The binding site on this helix-turn-helix transcriptional regulator from Arthrobacter posed a problem of mixed chemistry. Its helices and loops presented bulky tryptophans, small aliphatic side chains and exposed backbone groups, so a binder had to cover an uneven nonpolar surface while satisfying the polar atoms within it.

Target sequence: MNENETPQKPAAVKVLTRSEVASILGIAPKTLANWHSTGIGPPAMRLHGLVRYDEADFIAWYKACKAAS

Starting antibody Fv: VH: EVQLVESGGGLVKPGGSLKLSCAASGFTFSLFPMSWVRQTPEKRLEWVAMISYNGSKTYYPDSVKGRFTISRDNAKNTLYLQMSSLRSEDTAMYYCARFLPFLGFDYWGQGTLVTVSA VL: DIQMTQSPASQSASLGESVTITCLASQTVNNKLAWYQQKPGKSPQLLIYAADQLADGVPSRFSGSGSGTKFSFKISSLQAEDFVSYYCQQYYNLPFTFGGGTKLEIK

Folding the sequences together gives this model.
């Protein structure tokens, strides 16, 4: 069946918490919070006042970090 | 391949204004903080502006604060530097650079020359 | 502001020798210290990040060490293309600051 013939559902959006991103990056959650507040870290969003990270955007950002190594 | 191409440099008199542009390609521009870094005729490097990935936060050293404005248009993959009240000490090659907190400035453009002279 | 003091400002050496360049930070930058190479007429290029990690594609004759306030950059077995300029830079705190540079010249 062609994907174009099926009603397109929104892609499942997986968001990561600050703790999860900090763990993946191997940094303290406080370090990640400082990056968020200064705008230098991986792209983030607020959901109901909480900081969250879109998994696809985070992975694209993280791949740039790994390509340098 | 990541490319950053600056433009808009030139000769301007003290007190004048100039707007620099940086066209980005080869990466998802909207995910990354960006900076302007300048190199003086004496070859000293100086960071002069940083902007967050979505444009919501900007940062400047005291030497340019109030005179320079960094901005970005993520739909056009373009970074800007508006310079005003230019002084002779602003004469430099201006580089556009991508920032990553693990790496520092991992990609730089080729630069655009700004000369401030009477 | 964190002041970066880079030494020496210039250094002469012969092909095949090794050289070491030093950067001192006025306060800790942890490991957030980068080294850049700049060839004449070109922009800086990242060589070392996080004090001691080689950027992708950088030859193994380049190395970095240190943490906190004192950092070293070493080139082993100097090649002709290495006689250019080098800069350290801290990216721990804004404003980000650079060392004054080292020009490496062939004897």
């Amino acid at each position: 069946m062609n994907e174009n013939e099926t009603p397109q559902k929104p892609a499942a959006v997986k968001v990561l918490t600050r703790s999860e991103v900090a763990s993946i990056l191997g940094i303290a959650p406080k370090t990640l919070a400082n990056w968020h507040s200064t705008g230098i870290g991986p792209p983030a969003m607020r959901l109901h006042g909480l900081v969250r990270y879109d998994e696809a955007d985070f992975i694209a950002w993280y791949k740039a970090c790994k390509a340098a190594s | 391949e990541v490319q950053l191409v600056e433009s808009g440099g030139g000769l301007v008199k003290p007190g004048g204004s100039l707007k620099l542009s940086c066209a980005a390609s080869g990466f998802t521009f909207s995910l990354f903080p960006m900076s302007w870094v300048r190199q003086t005729p004496e070859k000293r490097l100086e960071w002069v502006a940083m902007i967050s990935y979505n444009g919501s936060k900007t940062y400047y050293p005291d030497s340019v604060k109030g005179r320079f404005t960094i901005s970005r248009d993520n739909a056009k993959n373009t970074l800007y530097l508006q310079m005003s009240s230019l002084r002779s000490e602003d004469t430099a090659m201006y580089y556009c650079a991508r920032f990553l907190p693990f790496l520092g400035f991992d990609y730089w453009g080729q630069g655009t020359l700004v000369t401030v002279s009477a | 502001d964190i002041q970066m003091t880079q030494s020496p400002a210039s250094q002469s050496a012969s092909l095949g020798e090794s050289v070491t360049i030093t950067c001192l930070a006025s306060q800790t930058v942890n490991n957030k210290l980068a080294w850049y190479q700049q060839k004449p007429g070109k922009s800086p290029q990242l060589l070392i990040y996080a004090a001691d990690q080689l950027a992708d594609g950088v030859p193994s004759r380049f190395s970095g060490s240190g943490s906190g306030t004192k950092f070293s950059f070493k080139i082993s077995s100097l090649q002709a293309e290495d006689f250019v300029s080098y800069y350290c830079q801290q990216y721990y705190n804004l404003p980000f600051t650079f060392g004054g540079g080292t020009k490496l010249e062939i004897k």

Binder residues are labeled HC (heavy chain) or LC (light chain) and numbered sequentially along each chain; unlabeled residues belong to the target. All structures were modeled, and every effect on binding is a prediction rather than a measurement. Each mutant was built on, and compared with, the best design up to that point, called the baseline.

## Mutant 1: HC Y53W+L100I

HC Y53, in CDR-H2, lay against P43 and hydrogen-bonded to the A44 backbone, while HC L100, in CDR-H3, touched W61, A64 and C65. The double mutant was predicted to bind worse than the baseline. The tryptophan touched P43 and A44 without the hydrogen bond, the isoleucine kept only C65, and HC P101 lost I40. Either mutation could have been responsible.

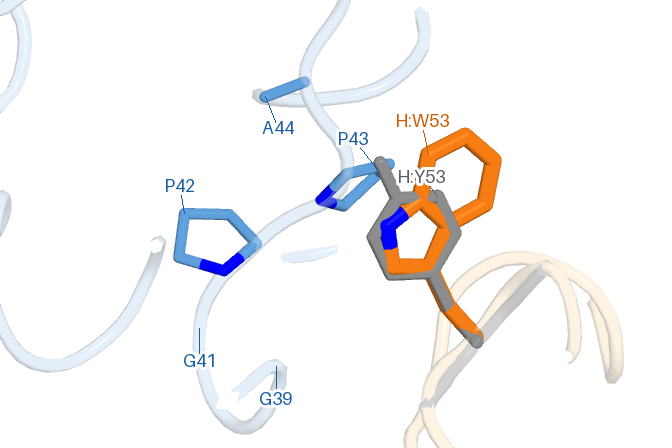
HC Y53W beside target G41, P43 and A44, with the old side chain gray, the new one orange and target residues blue. Throughout, dashed lines are the polar contacts of just the one model drawn; the text goes by what most predictions agree on, which may be fewer bonds.

## Mutant 2: HC L100K

Lysine replaced the leucine that rested on W61, A64 and C65. This binder fell far short of the baseline in predicted binding. The model could not place it reliably, but burying a charge against such a nonpolar patch would probably be costly.

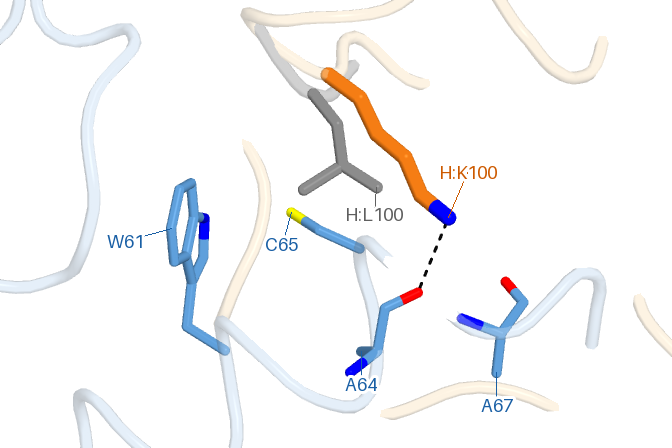
HC L100K with target W61, A64 and C65.

## Mutant 3: HC R98M

HC R98, at the base of CDR-H3, only grazed A64. With methionine there, the modeled interaction suffered severely. No dependable binding geometry emerged. So marginal a contact could hardly explain the loss, but an arginine here often braces CDR-H3, and this one may have done so.

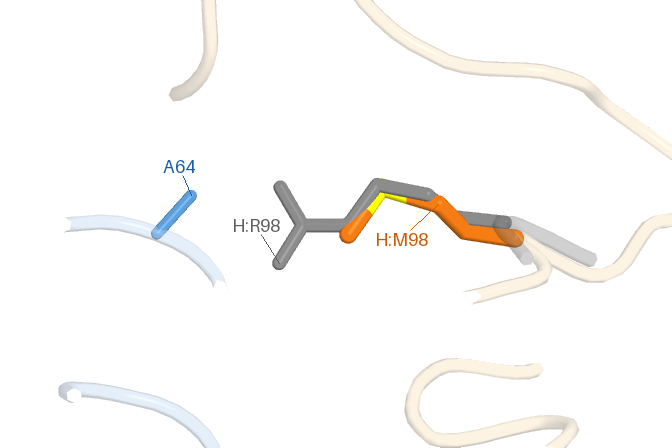
HC R98M with target A64.

## Mutant 4: HC K57S

HC K57, in CDR-H2, lay against S37 and hydrogen-bonded to its backbone. Carrying serine instead, the binder was expected to bind worse than the baseline. The serine scarcely reached S37 and was probably too short to supply the hydrogen bond.

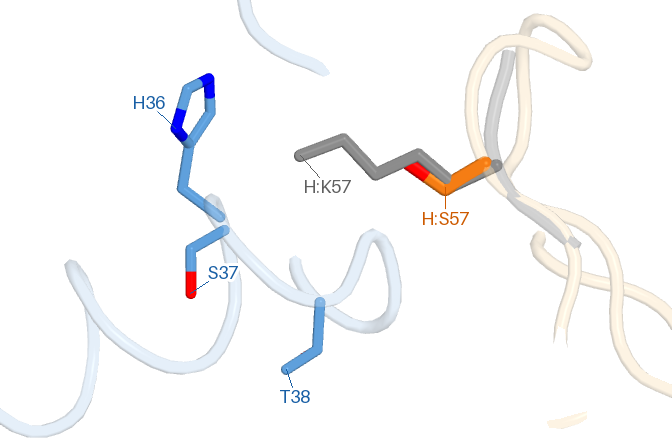
HC K57S with target H36, S37 and T38.

## Mutant 5: HC P101F

HC P101, in CDR-H3, nestled against W35, I40 and W61. With phenylalanine in its place, the predicted hold on the target loosened greatly. The position of the binder became uncertain. The mutation both added bulk and removed proline's backbone constraint, and either might have disturbed the loop.

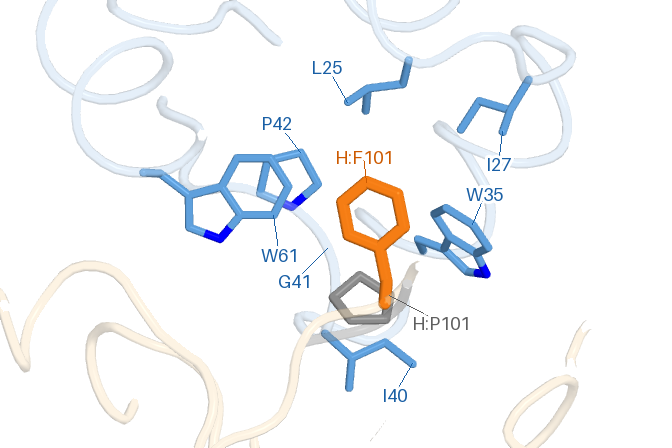
HC P101F with target W35, I40 and W61.

## Mutant 6: LC D56Q

LC D56, in CDR-L2, touched A68 and shared a backbone-to-backbone hydrogen bond with it. When glutamine was introduced, predicted binding improved. Both interactions persisted, so the contacts did not explain the gain. A neutral amide may have been more suitable than a carboxylate near the target's C-terminus, where exposed helix carbonyls disfavor negative charge. This mutant became the baseline.

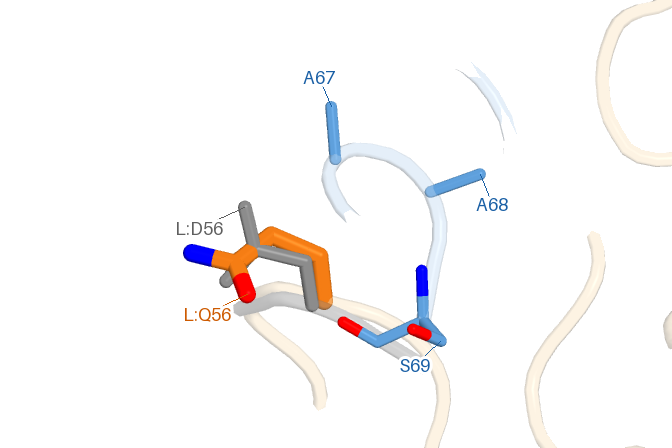
LC D56Q with target A67, A68 and S69.

## Mutant 7: HC P33A+P101F

HC P33, in CDR-H1, touched I40, and HC P101 touched W35, I40 and W61. The variant replacing both prolines bound far worse in the model. The alanine kept I40 and HC M50 gained it, while the phenylalanine exchanged I40 for I27. HC K57 no longer lay against S37, nor LC Q56 against A68. Given mutant 5, the phenylalanine was the likelier cause, perhaps by displacing the binder.

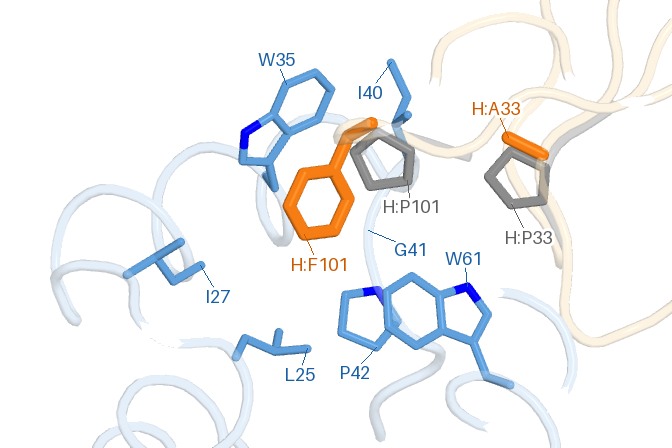
HC P33A+P101F with target I27, W35, I40 and W61.

## Mutant 8: HC L100I

In the current baseline, HC L100 contacted W61 and C65. The binder with isoleucine there underperformed the baseline in predicted binding. As in mutant 1, only C65 remained. HC L31 picked up W61, and LC Q56 gained a backbone hydrogen bond to S69 while losing its packing against A68. Isoleucine branches closer to the backbone than leucine, and that shape apparently fitted less well.

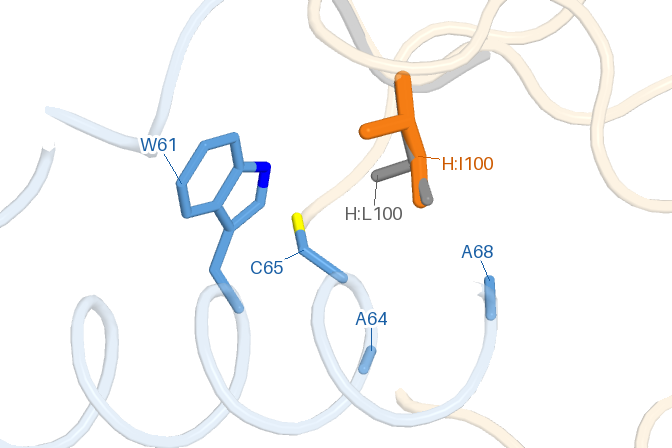
HC L100I with target W61, A64 and C65.

## Mutant 9: HC R98H

Histidine replaced the arginine that brushed A64. The computed interaction with the target suffered. The histidine made no persistent target contact. Like methionine, it lacked the guanidinium group and dependable positive charge that may have supported the loop.

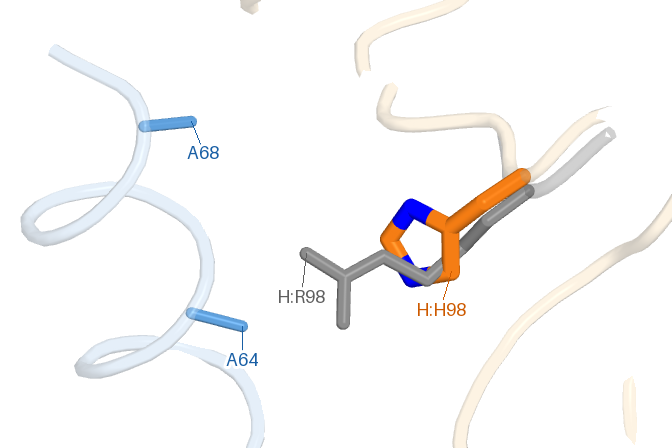
HC R98H with target A64 and A68.

## Mutant 10: HC F102L + LC A55V

HC F102, in CDR-H3, contacted L25, I27, W35 and W61, while LC A55, in CDR-L2, grazed A68 and S69. Carrying both mutations, the binder was predicted to bind better, and it became the baseline. The leucine touched only W35 and C65, the valine brushed A68, and LC Q56 lost its packing against A68. These sparser contacts did not explain the gain. Leucine might have settled more easily, or valine might have firmed up its surroundings; their effects were not separated.

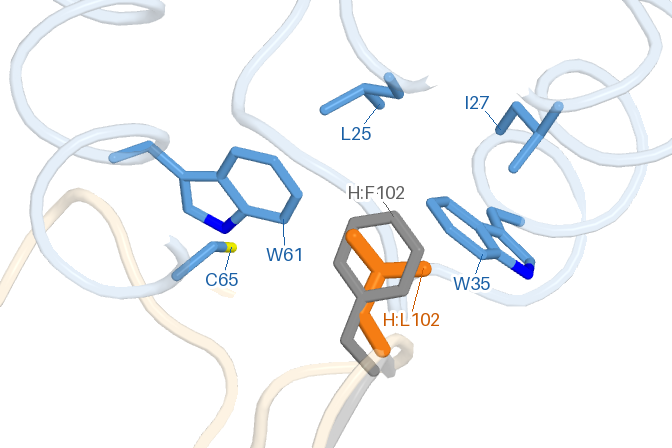
HC F102L with target L25, I27, W35, W61 and C65.

## Mutant 11: HC L102M

The newly installed leucine lay against W35 and C65. With methionine there, the modeled hold was essentially unchanged. Methionine kept W35 but not C65, suggesting that the position tolerated some variation among medium-sized nonpolar side chains. The baseline retained leucine.

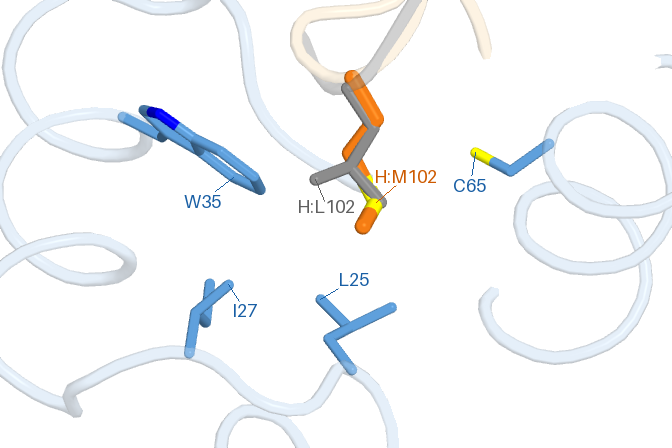
HC L102M with target W35 and C65.

## Mutant 12: LC Q56D

This mutation restored the original aspartate where glutamine shared a backbone hydrogen bond with A68. When it was introduced, predicted binding declined. The hydrogen bond disappeared, and the aspartate only skimmed A67, A68 and S69. Together with mutant 6, this supported a preference for the longer, neutral side chain, which may have helped position the backbone.

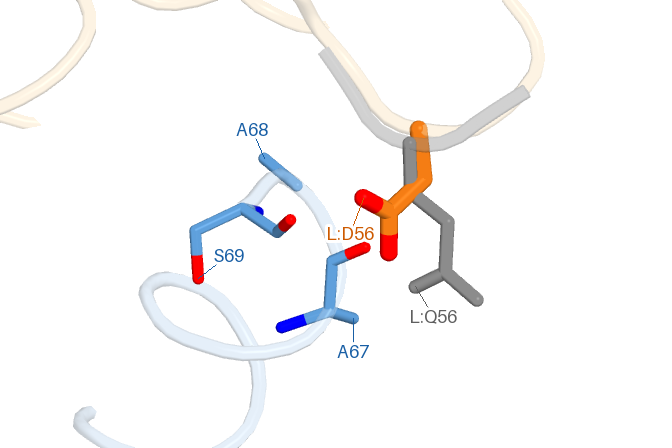
LC Q56D with target A67, A68 and S69.

## Mutant 13: HC L31Q

HC L31, in CDR-H1, sat against P43, D57 and A60. The glutamine variant was predicted to bind far worse. No trustworthy arrangement of the complex was found. Despite the nearby aspartate, this spot probably favored nonpolar packing against the proline and alanine over a polar amide.

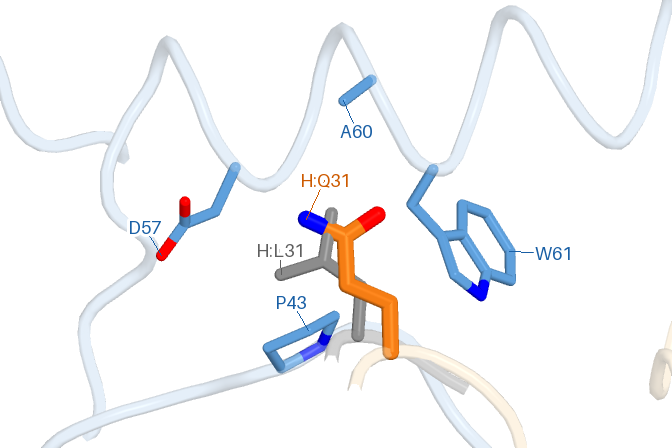
HC L31Q with target P43, D57 and A60.

## Mutant 14: HC F32Y+L100G

HC F32, in CDR-H1, and HC L100 both contacted W61 and A64, with the leucine also reaching C65. The double mutant badly underperformed the baseline in modeled binding. Its placement was too uncertain to assign contacts. Glycine removed a nonpolar side chain and likely loosened the loop, while tyrosine added a hydroxyl near a hydrophobic surface, but neither mutation was tested alone.

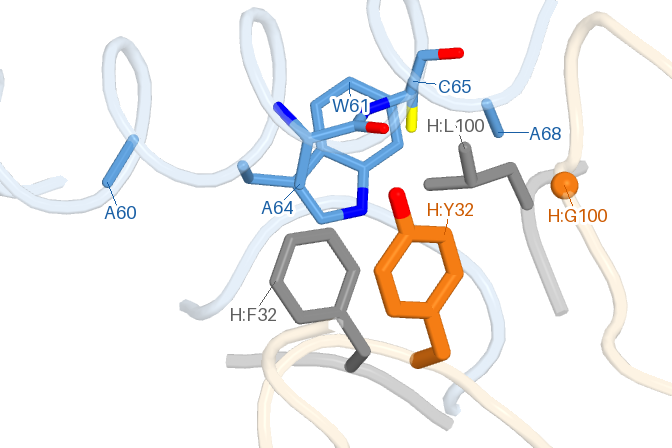
HC F32Y+L100G with target W61, A64 and C65.

## Mutant 15: HC P33A

Here alanine alone replaced the proline that touched I40. The predicted interaction benefited, and this mutant became the baseline. Alanine kept I40, which HC M50 now also reached. HC Y53 gained both packing and a backbone-to-backbone hydrogen bond with G39, although HC K57 lost a hydrogen bond to the H36 backbone. The smaller residue plausibly let the target loop sit closer to CDR-H2. In mutant 7, HC P101F had probably masked this benefit.

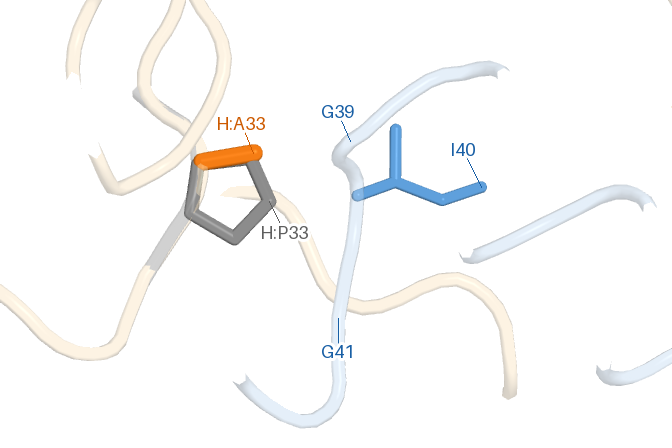
HC P33A with target G39, I40 and G41.

## Mutant 16: HC F32W

Tryptophan replaced the phenylalanine resting on W61 and A64. Carrying it, the binder was expected to bind far worse than the baseline. The indole kept both contacts, but HC L31 lost A60 and HC L100 lost W61. The larger ring apparently held its neighbors away from the helix.

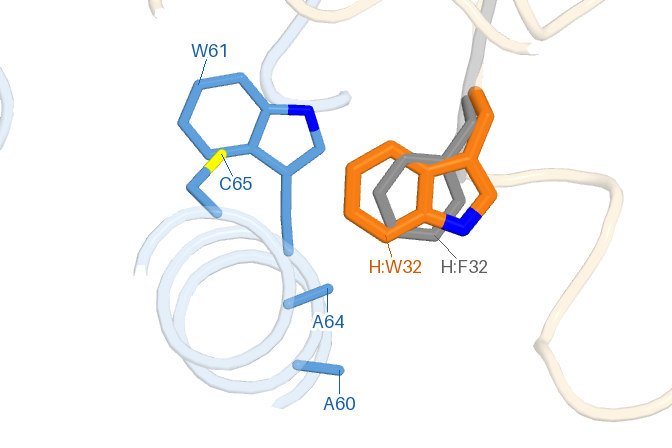
HC F32W with target A60, W61 and A64.

## Mutant 17: HC R98M

Methionine was tested again, on the current baseline, where the arginine still only grazed A64. The predicted hold loosened greatly. Methionine had no lasting target contact, HC L100 lost A64, and LC Y49 lost A68. These losses at other positions fitted the inference that the arginine organized the binding surface.

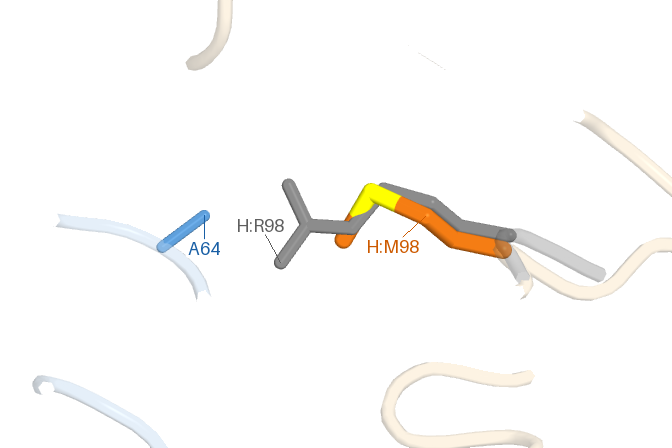
HC R98M with target A64.

## Mutant 18: HC P101G + LC V55A

HC P101 contacted W35, I40 and W61, while LC V55 lightly touched A68. When glycine and alanine were introduced, computed binding declined sharply. The model settled on no credible complex. Losing proline's ring and rigidity was a plausible cause, consistent with the phenylalanine mutants, though the LC reversion may have contributed.

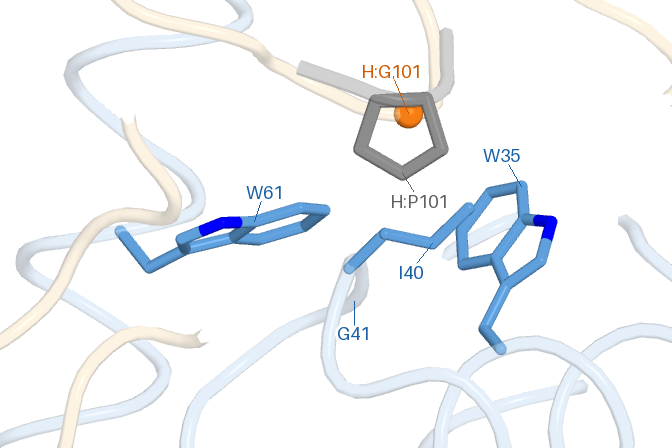
HC P101G with target W35, I40 and W61.

## The final design

The best design was mutant 15, carrying HC P33A+F102L and LC A55V+D56Q. It was predicted to bind far better than the starting antibody, with a confidently modeled interface.

Final sequence: VH: EVQLVESGGGLVKPGGSLKLSCAASGFTFSLFAMSWVRQTPEKRLEWVAMISYNGSKTYYPDSVKGRFTISRDNAKNTLYLQMSSLRSEDTAMYYCARFLPLLGFDYWGQGTLVTVSA VL: DIQMTQSPASQSASLGESVTITCLASQTVNNKLAWYQQKPGKSPQLLIYAADQLVQGVPSRFSGSGSGTKFSFKISSLQAEDFVSYYCQQYYNLPFTFGGGTKLEIK

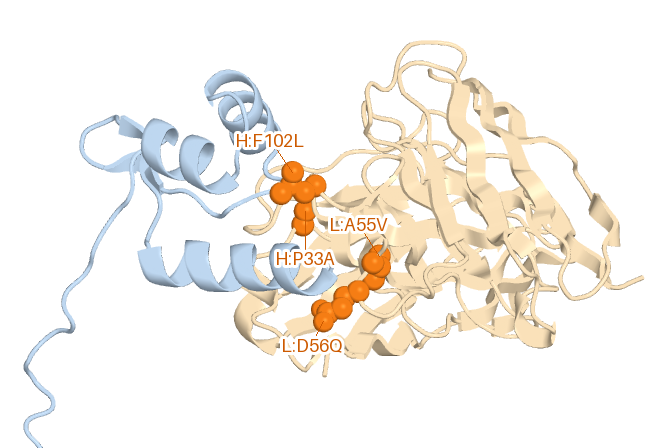
The final complex, with the target pale blue, the binder pale orange and side chains that differ from the start as orange spheres.

## What the target asked of a binder

The predictions favored closely fitted nonpolar side chains over W35, I40, P43 and the helix face bearing A60, W61, A64 and C65. These were leucine at HC 31 and HC 100, phenylalanine at HC 32 and proline at HC 101. HC 102 accepted leucine or methionine, and a small alanine at HC 33 best accommodated the loop around I40.

The polar contacts were made to the target's backbone, by HC K57 at S37, HC Y59 at T38, HC Y53 at G39 and A44, and LC Q56 at A68. The models preferred long lysine to serine at HC 57 and neutral glutamine to aspartate at LC 56. They also favored keeping HC R98, despite its minimal contact.

The changes to avoid, by these predictions, were lysine or glutamine at the nonpolar positions where they were tried, branching near the backbone at HC 100, and larger rings at HC 32 or HC 101. Fit and loop support appeared to matter more than added bulk.